Interviewer: What is the target?

Designer: It is a DUF7344 domain-containing protein from Halopelagius, possibly just one domain of it. The site is largely helical and rich in acidic residues and histidines.

Interviewer: The target sequence is: MAVPTQRITEELISPADLTEDEYYRLLSDERRRIVLQTLTDLELPLSVSELAREVAERETESDAGASVPEIRSVETDLHHVHLPLLDDHGIVEYDWQANHIRRS

The starting binder, a nanobody, is: QVQLVQSGGGLVQAGGSLRLSCAASVRDFDYHFFGWYRQAPGKQRELVADITLRGRTRYADSGKGRFTISRDNAKNTVYLQMNRLKPEDTAVYYCHAVNDGDNPVYAWGQGTQVTVSS

Predicted structure:
Amino acid sequence: MAVPTQRITEELISPADLTEDEYYRLLSDERRRIVLQTLTDLELPLSVSELAREVAERETESDAGASVPEIRSVETDLHHVHLPLLDDHGIVEYDWQANHIRRS
Amino acid sequence: QVQLVQSGGGLVQAGGSLRLSCAASVRDFDYHFFGWYRQAPGKQRELVADITLRGRTRYADSGKGRFTISRDNAKNTVYLQMNRLKPEDTAVYYCHAVNDGDNPVYAWGQGTQVTVSS
Repeated sequence: MAVPTQRITEELISPADLTEDEYYRLLSDERRRIVLQTLTDLELPLSVSELAREVAERETESDAGASVPEIRSVETDLHHVHLPLLDDHGIVEYDWQANHIRRS
Repeated sequence: QVQLVQSGGGLVQAGGSLRLSCAASVRDFDYHFFGWYRQAPGKQRELVADITLRGRTRYADSGKGRFTISRDNAKNTVYLQMNRLKPEDTAVYYCHAVNDGDNPVYAWGQGTQVTVSS
């Protein structure tokens, strides 16, 4: 039984002070939607490596028969794009030196 | 296609200052994250500083308080101001860019040598 992604994602994003355009831009990227759902489902704090493994696993599950994405590729995108973007909007606190993600 | 052209750098005595520049050839400059990395001989490339879409900055401990990253969206240019330089700052410095889109495109500048003599 799957929990609706939209509702859980809204629980994480809703406290942030986002414009409507910022909200839709955050949700426009498929990997970023999976990242947000994963952060909603798991206990924080979380390491970047743990998050990358979970995101890669979920991407595999949503692609029937597809090969597992490289975890390093996911980590690269998390570090350079998704976590900085979420941190910039106050959705998470990303400690890039300690490689930890905390609830903001 | 993202192209990053770096300028600045060179030889400076300890305690001196340099400003590195990175001109970005991109359409959506405002939607790119930028950073400066450095690579000293025999070491891995390491982040020095980066700057987000909203202009928030992050600094590695090695340069915190001495280095300042900035972006000028009107000129499509990113800067690294380096003050109170130390011999340990000697490295090749690289500008880095990545867009925030669905298929991130990563780009590196050509690198510029910074040499700090004691």

How should I read the results?

Designer: Every structure and outcome here is computed, and none is measured. Numbering runs sequentially along each chain, without an antibody scheme. Each step mutates the binder and is compared with the current lead, initially the starting design.

Interviewer: What does R58L, in CDR2, do?

Designer: It comes out far behind in the prediction. Arg58 lies against the target's Trp96, while the leucine variant has no reliable placement. Arginine can lay its flat, charged tip over an aromatic ring, which leucine may be unable to replace.

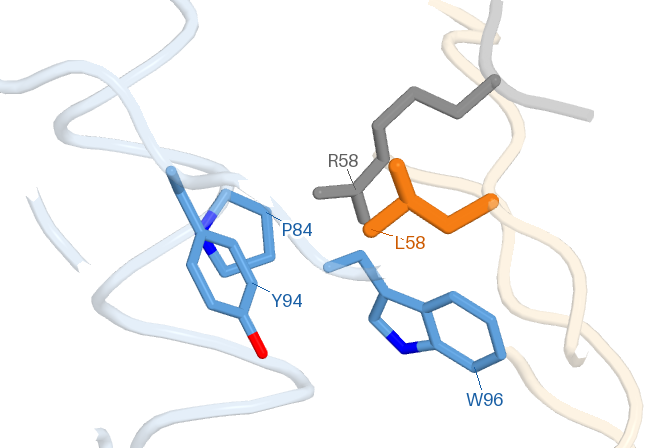
R58L is shown near target Pro84, Tyr94 and Trp96, with the old side chain gray, the new one orange and target residues blue. Dashes in these pictures mark polar contacts in a single prediction; only those that persist from model to model count as bonds in the text.

Interviewer: And Y106N, in CDR3?

Designer: That is expected to hurt badly. Tyr106 rests on the target's Thr76 and His80 and hydrogen-bonds to its Asp77. With asparagine the binding arrangement is uncertain; it may be too short to do either job.

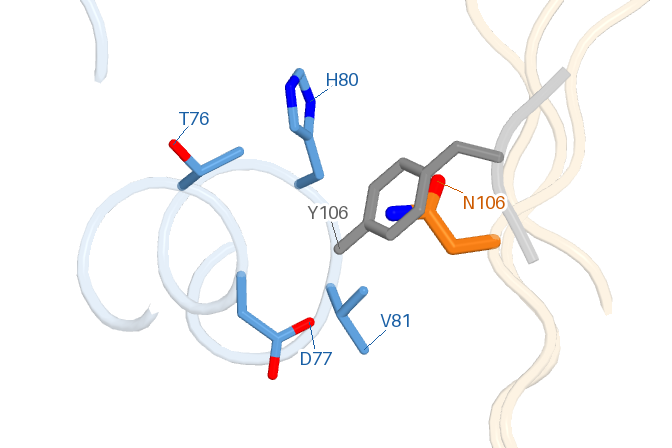
Y106N is shown with target Thr76, Asp77, His80 and Val81.

Interviewer: What about Y106F?

Designer: It comes out behind in the prediction. Phenylalanine keeps the packing on target Thr76 and His80 but lacks the hydroxyl that bonds to Asp77. That bond probably matters, although other contacts shift too: binder Arg54 loses its backbone bond to target Asp88.

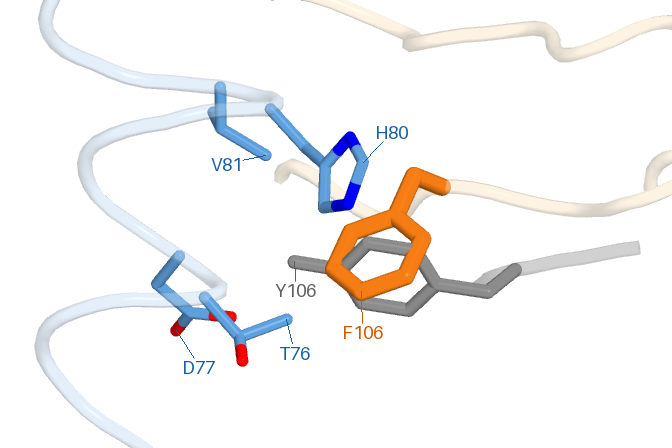
Y106F is shown beside target Thr76, Asp77, His80 and Val81.

Interviewer: How does Y106W fare?

Designer: It is expected to hurt. Tryptophan lies against target Thr76, Asp77 and Val81, but gives up tyrosine's hydrogen bond and His80 contact. Binder Tyr37 engages that histidine instead, apparently without making up the difference.

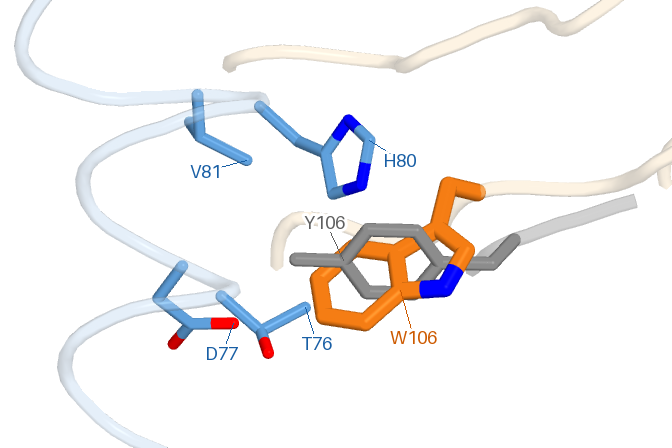
Y106W appears with target Thr76, Asp77, His80 and Val81.

Interviewer: What happens with T52R, in CDR2?

Designer: The prediction puts it behind. Thr52 packs against and hydrogen-bonds to the target's Asp88. Arginine keeps the packing and adds a salt bridge to target Asp87, but that hydrogen bond goes, as do binder Arg54's bonds to target Asp88 and His89. The longer side chain seems to disturb its neighbor.

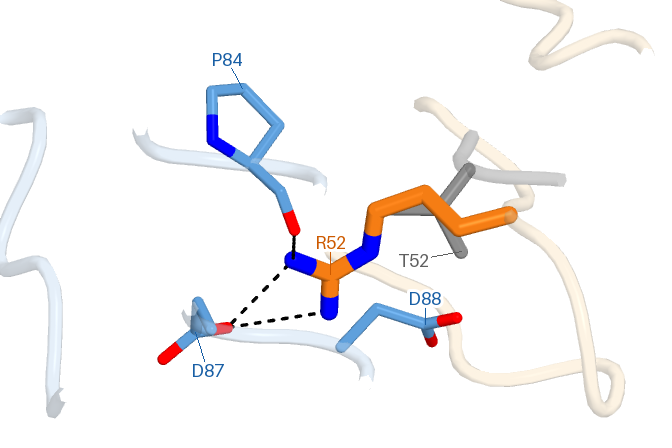
T52R is shown near target Pro84, Asp87 and Asp88.

Interviewer: And Y106S?

Designer: It comes out behind in the prediction. Serine makes no lasting contact where tyrosine reaches target Thr76, Asp77 and His80, so a hydroxyl on a short side chain seems insufficient. The contacts don't explain why asparagine fares worse still.

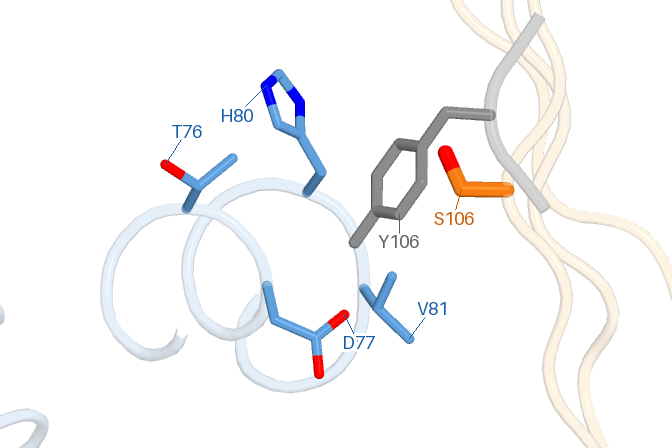
Y106S is drawn with target Thr76, Asp77, His80 and Val81.

Interviewer: What does Y106R do?

Designer: It is expected to hurt. Arginine could in principle pair with target Asp77, tyrosine's hydrogen-bond partner, but no dependable pose emerges. In this design, none of the replacements matches tyrosine's combination of ring and hydroxyl.

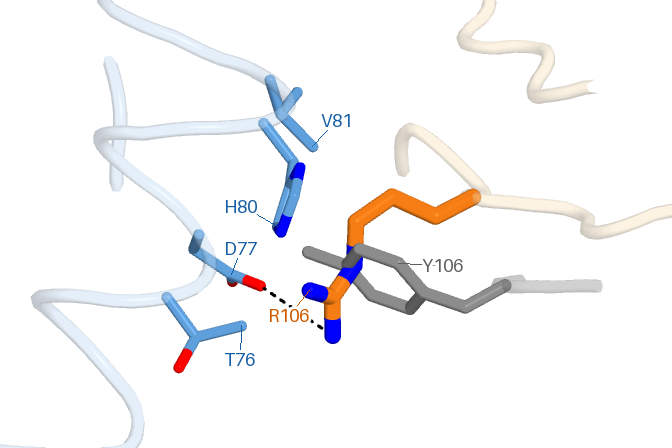
Y106R is shown near target Thr76, Asp77, His80 and Val81.

Interviewer: What about R58Y?

Designer: It falls far behind in the prediction. A ring might seem a natural partner for target Trp96, yet the variant cannot be placed with confidence. Taken with leucine, this suggests that arginine's charge or reach matters there.

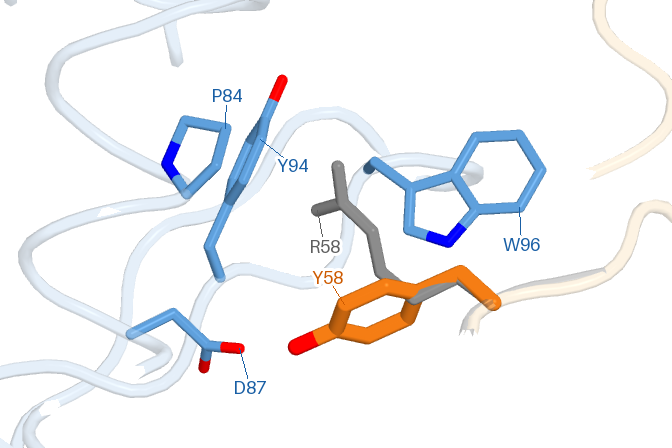
R58Y, laid onto the earlier design's pose, is shown with target Pro84, Asp87, Tyr94 and Trp96.

Interviewer: And V98Y, in CDR3?

Designer: Expect it to hurt a great deal. Val98 sits against the target's His80 and Val81, and with tyrosine the modelled complex becomes uncertain. The large ring may crowd that stretch of helix.

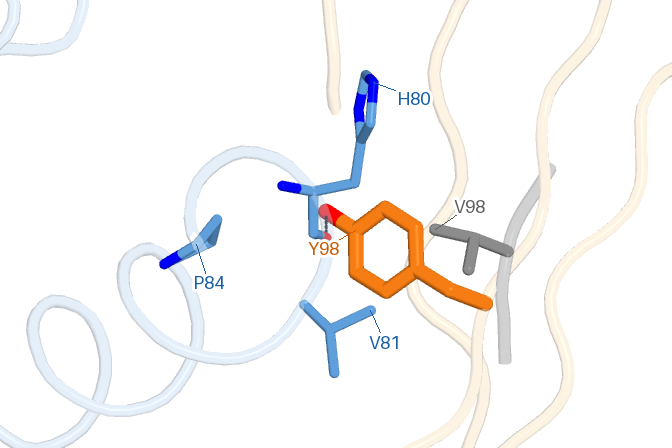
V98Y is shown beside target His80, Val81 and Pro84.

Interviewer: How about G101R, in the same loop?

Designer: That comes out behind in the prediction. Gly101 only grazes the target's Asp29, and the arginine variant has no settled pose. A long, positive side chain might be unwelcome near the target's own arginines, but the contacts don't establish that.

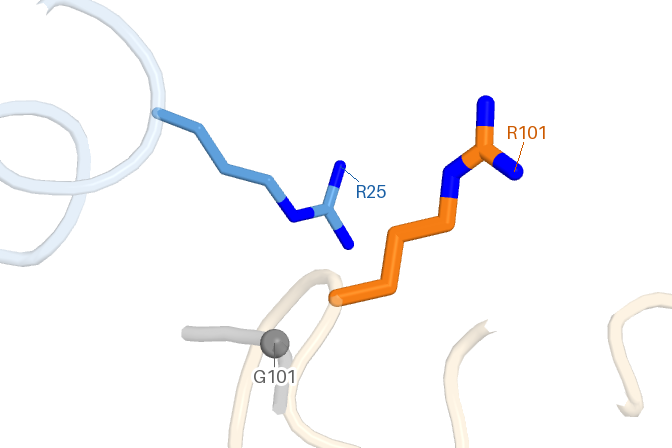
G101R, laid onto the earlier design's pose, is shown with target Arg25.

Interviewer: What if Y31R and F33Y, in CDR1, are combined with Y106F?

Designer: Together they are expected to hurt severely. In the current lead, Tyr31 leans on target Arg25, Phe33 covers target Val81, Pro84 and Leu85, and Tyr106 bonds to target Asp77. The variant yields no trustworthy arrangement. Placing arginine beside Arg25 could add repulsion to the cost already seen for Y106F, but the shares are unknown.

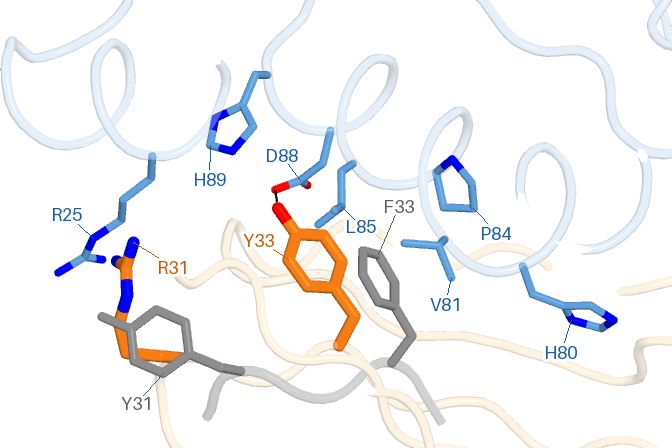
F33Y and Y31R are shown with target Arg25, His80, Val81, Pro84, Leu85, Asp88 and His89.

Interviewer: And R58F, G101N and Y106R together?

Designer: They come out far behind in the prediction, with the binder's placement unresolved. The set replaces the partners of target Trp96 and Asp77, along with the glycine near target Asp29. Y106R is unfavorable alone, but the other two cannot be judged separately.

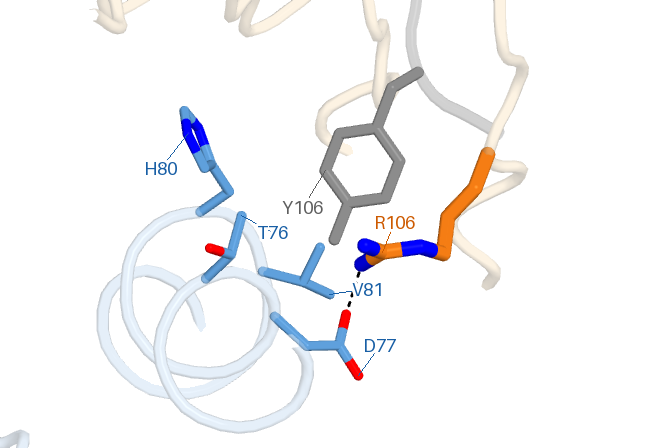
Y106R, from this combination, is shown with target Thr76, Asp77, His80 and Val81.

Interviewer: What does F33Y do alone?

Designer: It is expected to hurt. Phe33 covers a nonpolar patch formed by target Val81, Pro84 and Leu85. The tyrosine variant has no convincing pose, perhaps because burying a hydroxyl without a partner is costly.

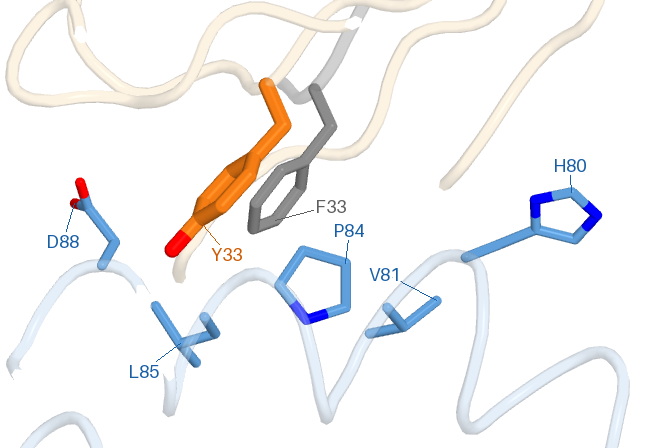
F33Y is shown with target His80, Val81, Pro84, Leu85 and Asp88.

Interviewer: What about T52N, L53V and Y59R, all in CDR2?

Designer: The prediction leaves them far behind. Thr52 bonds to target Asp88, while Leu53 only brushes target Leu85 and Asp88, and Tyr59 skims target Trp96 and Gln97. The variant's position is uncertain. Losing threonine's bond is a plausible cause, though no mutation is isolated.

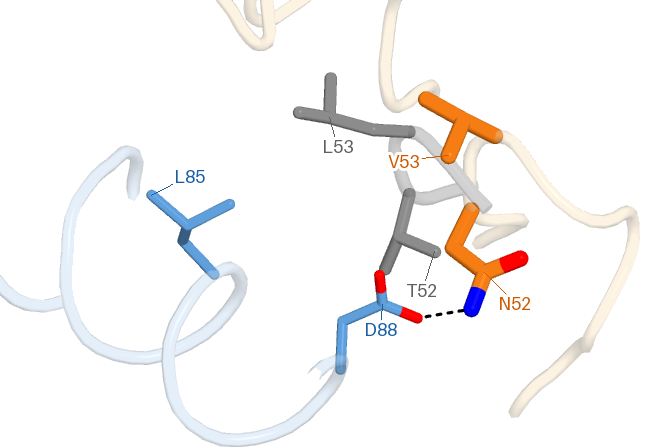
T52N and L53V are shown near target Leu85 and Asp88.

Interviewer: And D102S, in CDR3?

Designer: It comes out ahead in the prediction and becomes the current lead. Asp102 puts a negative charge near the target's Asp29, whereas neutral Ser102 makes a backbone hydrogen bond to it. Relieving that repulsion probably lets the loop settle. Binder Asp100 also gains a backbone bond to target Arg32, though binder His96 leaves target His80.

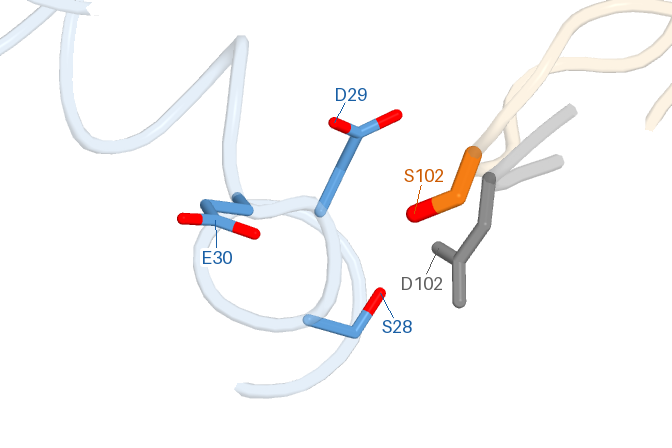
D102S is shown beside target Ser28, Asp29 and Glu30.

Interviewer: What does R56K, in CDR2, do on top of that?

Designer: It is expected to help, and it is carried forward. Lysine keeps arginine's salt bridge to target Asp87 but drops the packing against Asp88. The positive charge appears sufficient here; the contacts don't explain the gain itself.

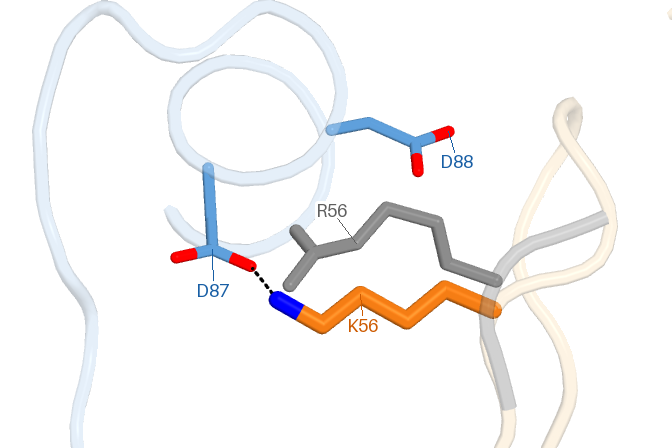
R56K is shown with target Asp87 and Asp88.

Interviewer: And V98L, G101T and N103D together, in CDR3?

Designer: They come out ahead in the prediction, and all three join the current lead. Leu98 keeps valine's contact with target His80 but not Val81. Thr101 lightly touches target Asp29, Val81 and His82. Where Asn103 only grazes target Asp29, Asp103 makes a backbone hydrogen bond to target Asp77.

Elsewhere, binder Asp28 gains a salt bridge to target Arg25, and binder Leu53 engages target Leu85 and Asp88, while Tyr106 loses its contacts. The interface seems to readjust, so no single mutation earns the credit.

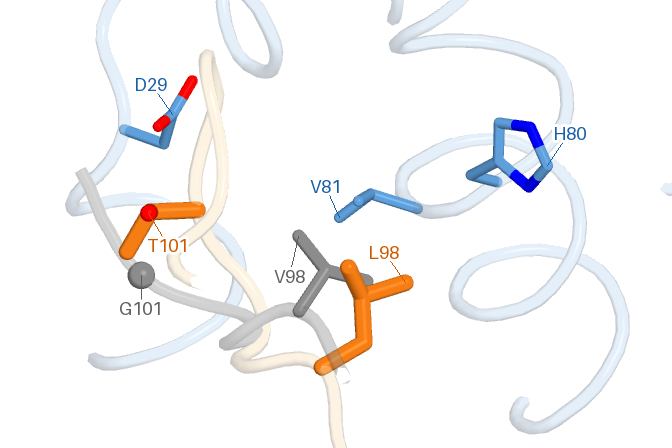
V98L and G101T are shown with target Asp29, His80 and Val81.

Interviewer: What does Y106R do in this background?

Designer: It comes out about level in the prediction, so the current lead stays. Tyr106 now has no steady contact, and arginine merely brushes target Thr76 and His80; binder Asp100 stops packing on target Arg25. The mutation probably costs less than before because tyrosine is no longer doing interface work.

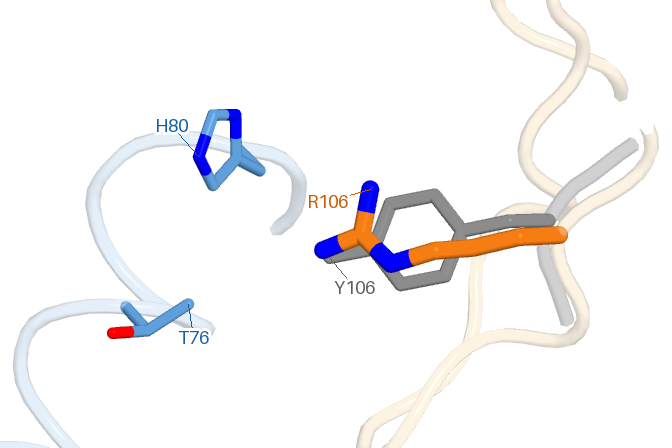
Y106R is shown near target Thr76 and His80.

Interviewer: Which design is best overall?

Designer: The one carrying R56K, V98L, G101T, D102S and N103D. It comes out far ahead of the start in the prediction, with a confidently modelled interface. Its sequence is: QVQLVQSGGGLVQAGGSLRLSCAASVRDFDYHFFGWYRQAPGKQRELVADITLRGKTRYADSGKGRFTISRDNAKNTVYLQMNRLKPEDTAVYYCHALNDTSDPVYAWGQGTQVTVSS

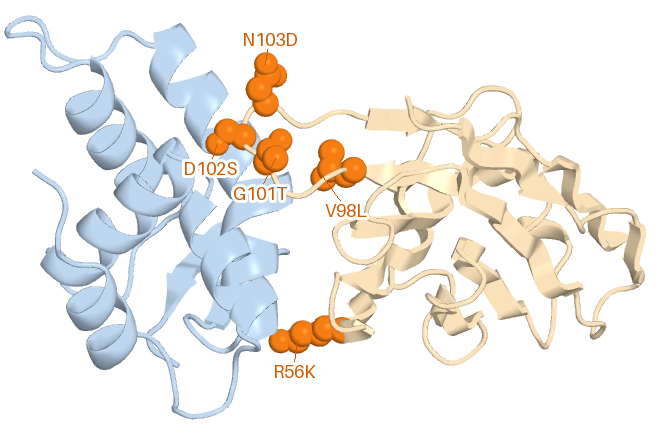
The whole final complex is shown with the target pale blue, the binder pale orange and side chains that differ from the start as orange spheres.

Interviewer: So what does this target want from a binder?

Designer: The predictions favor phenylalanine at binder position 33, over the target's nonpolar Val81, Pro84 and Leu85, and arginine at 58 against its Trp96. In CDR2 they favor a compact threonine at 52 bonding to target Asp88, Arg54 reaching target Glu22, Asp88 and His89, and lysine at 56 pairing with target Asp87.

Target Arg25 is met by the binder's acidic Asp28 and Asp100 and aromatic Tyr31. Position 102 suits a small, neutral, polar residue: in the final model, serine bonds to target Asp29 and His82. Position 98 takes a modest aliphatic side chain against target His80. Target Asp77 keeps a hydrogen-bond partner in each lead, first Tyr106 and later Asp103.

The predictions argue against a negative charge at 102, tyrosine at 33 or 98, arginine at 52 or 101, and replacing Arg58. They also favor keeping Tyr106 for as long as it contacts the target.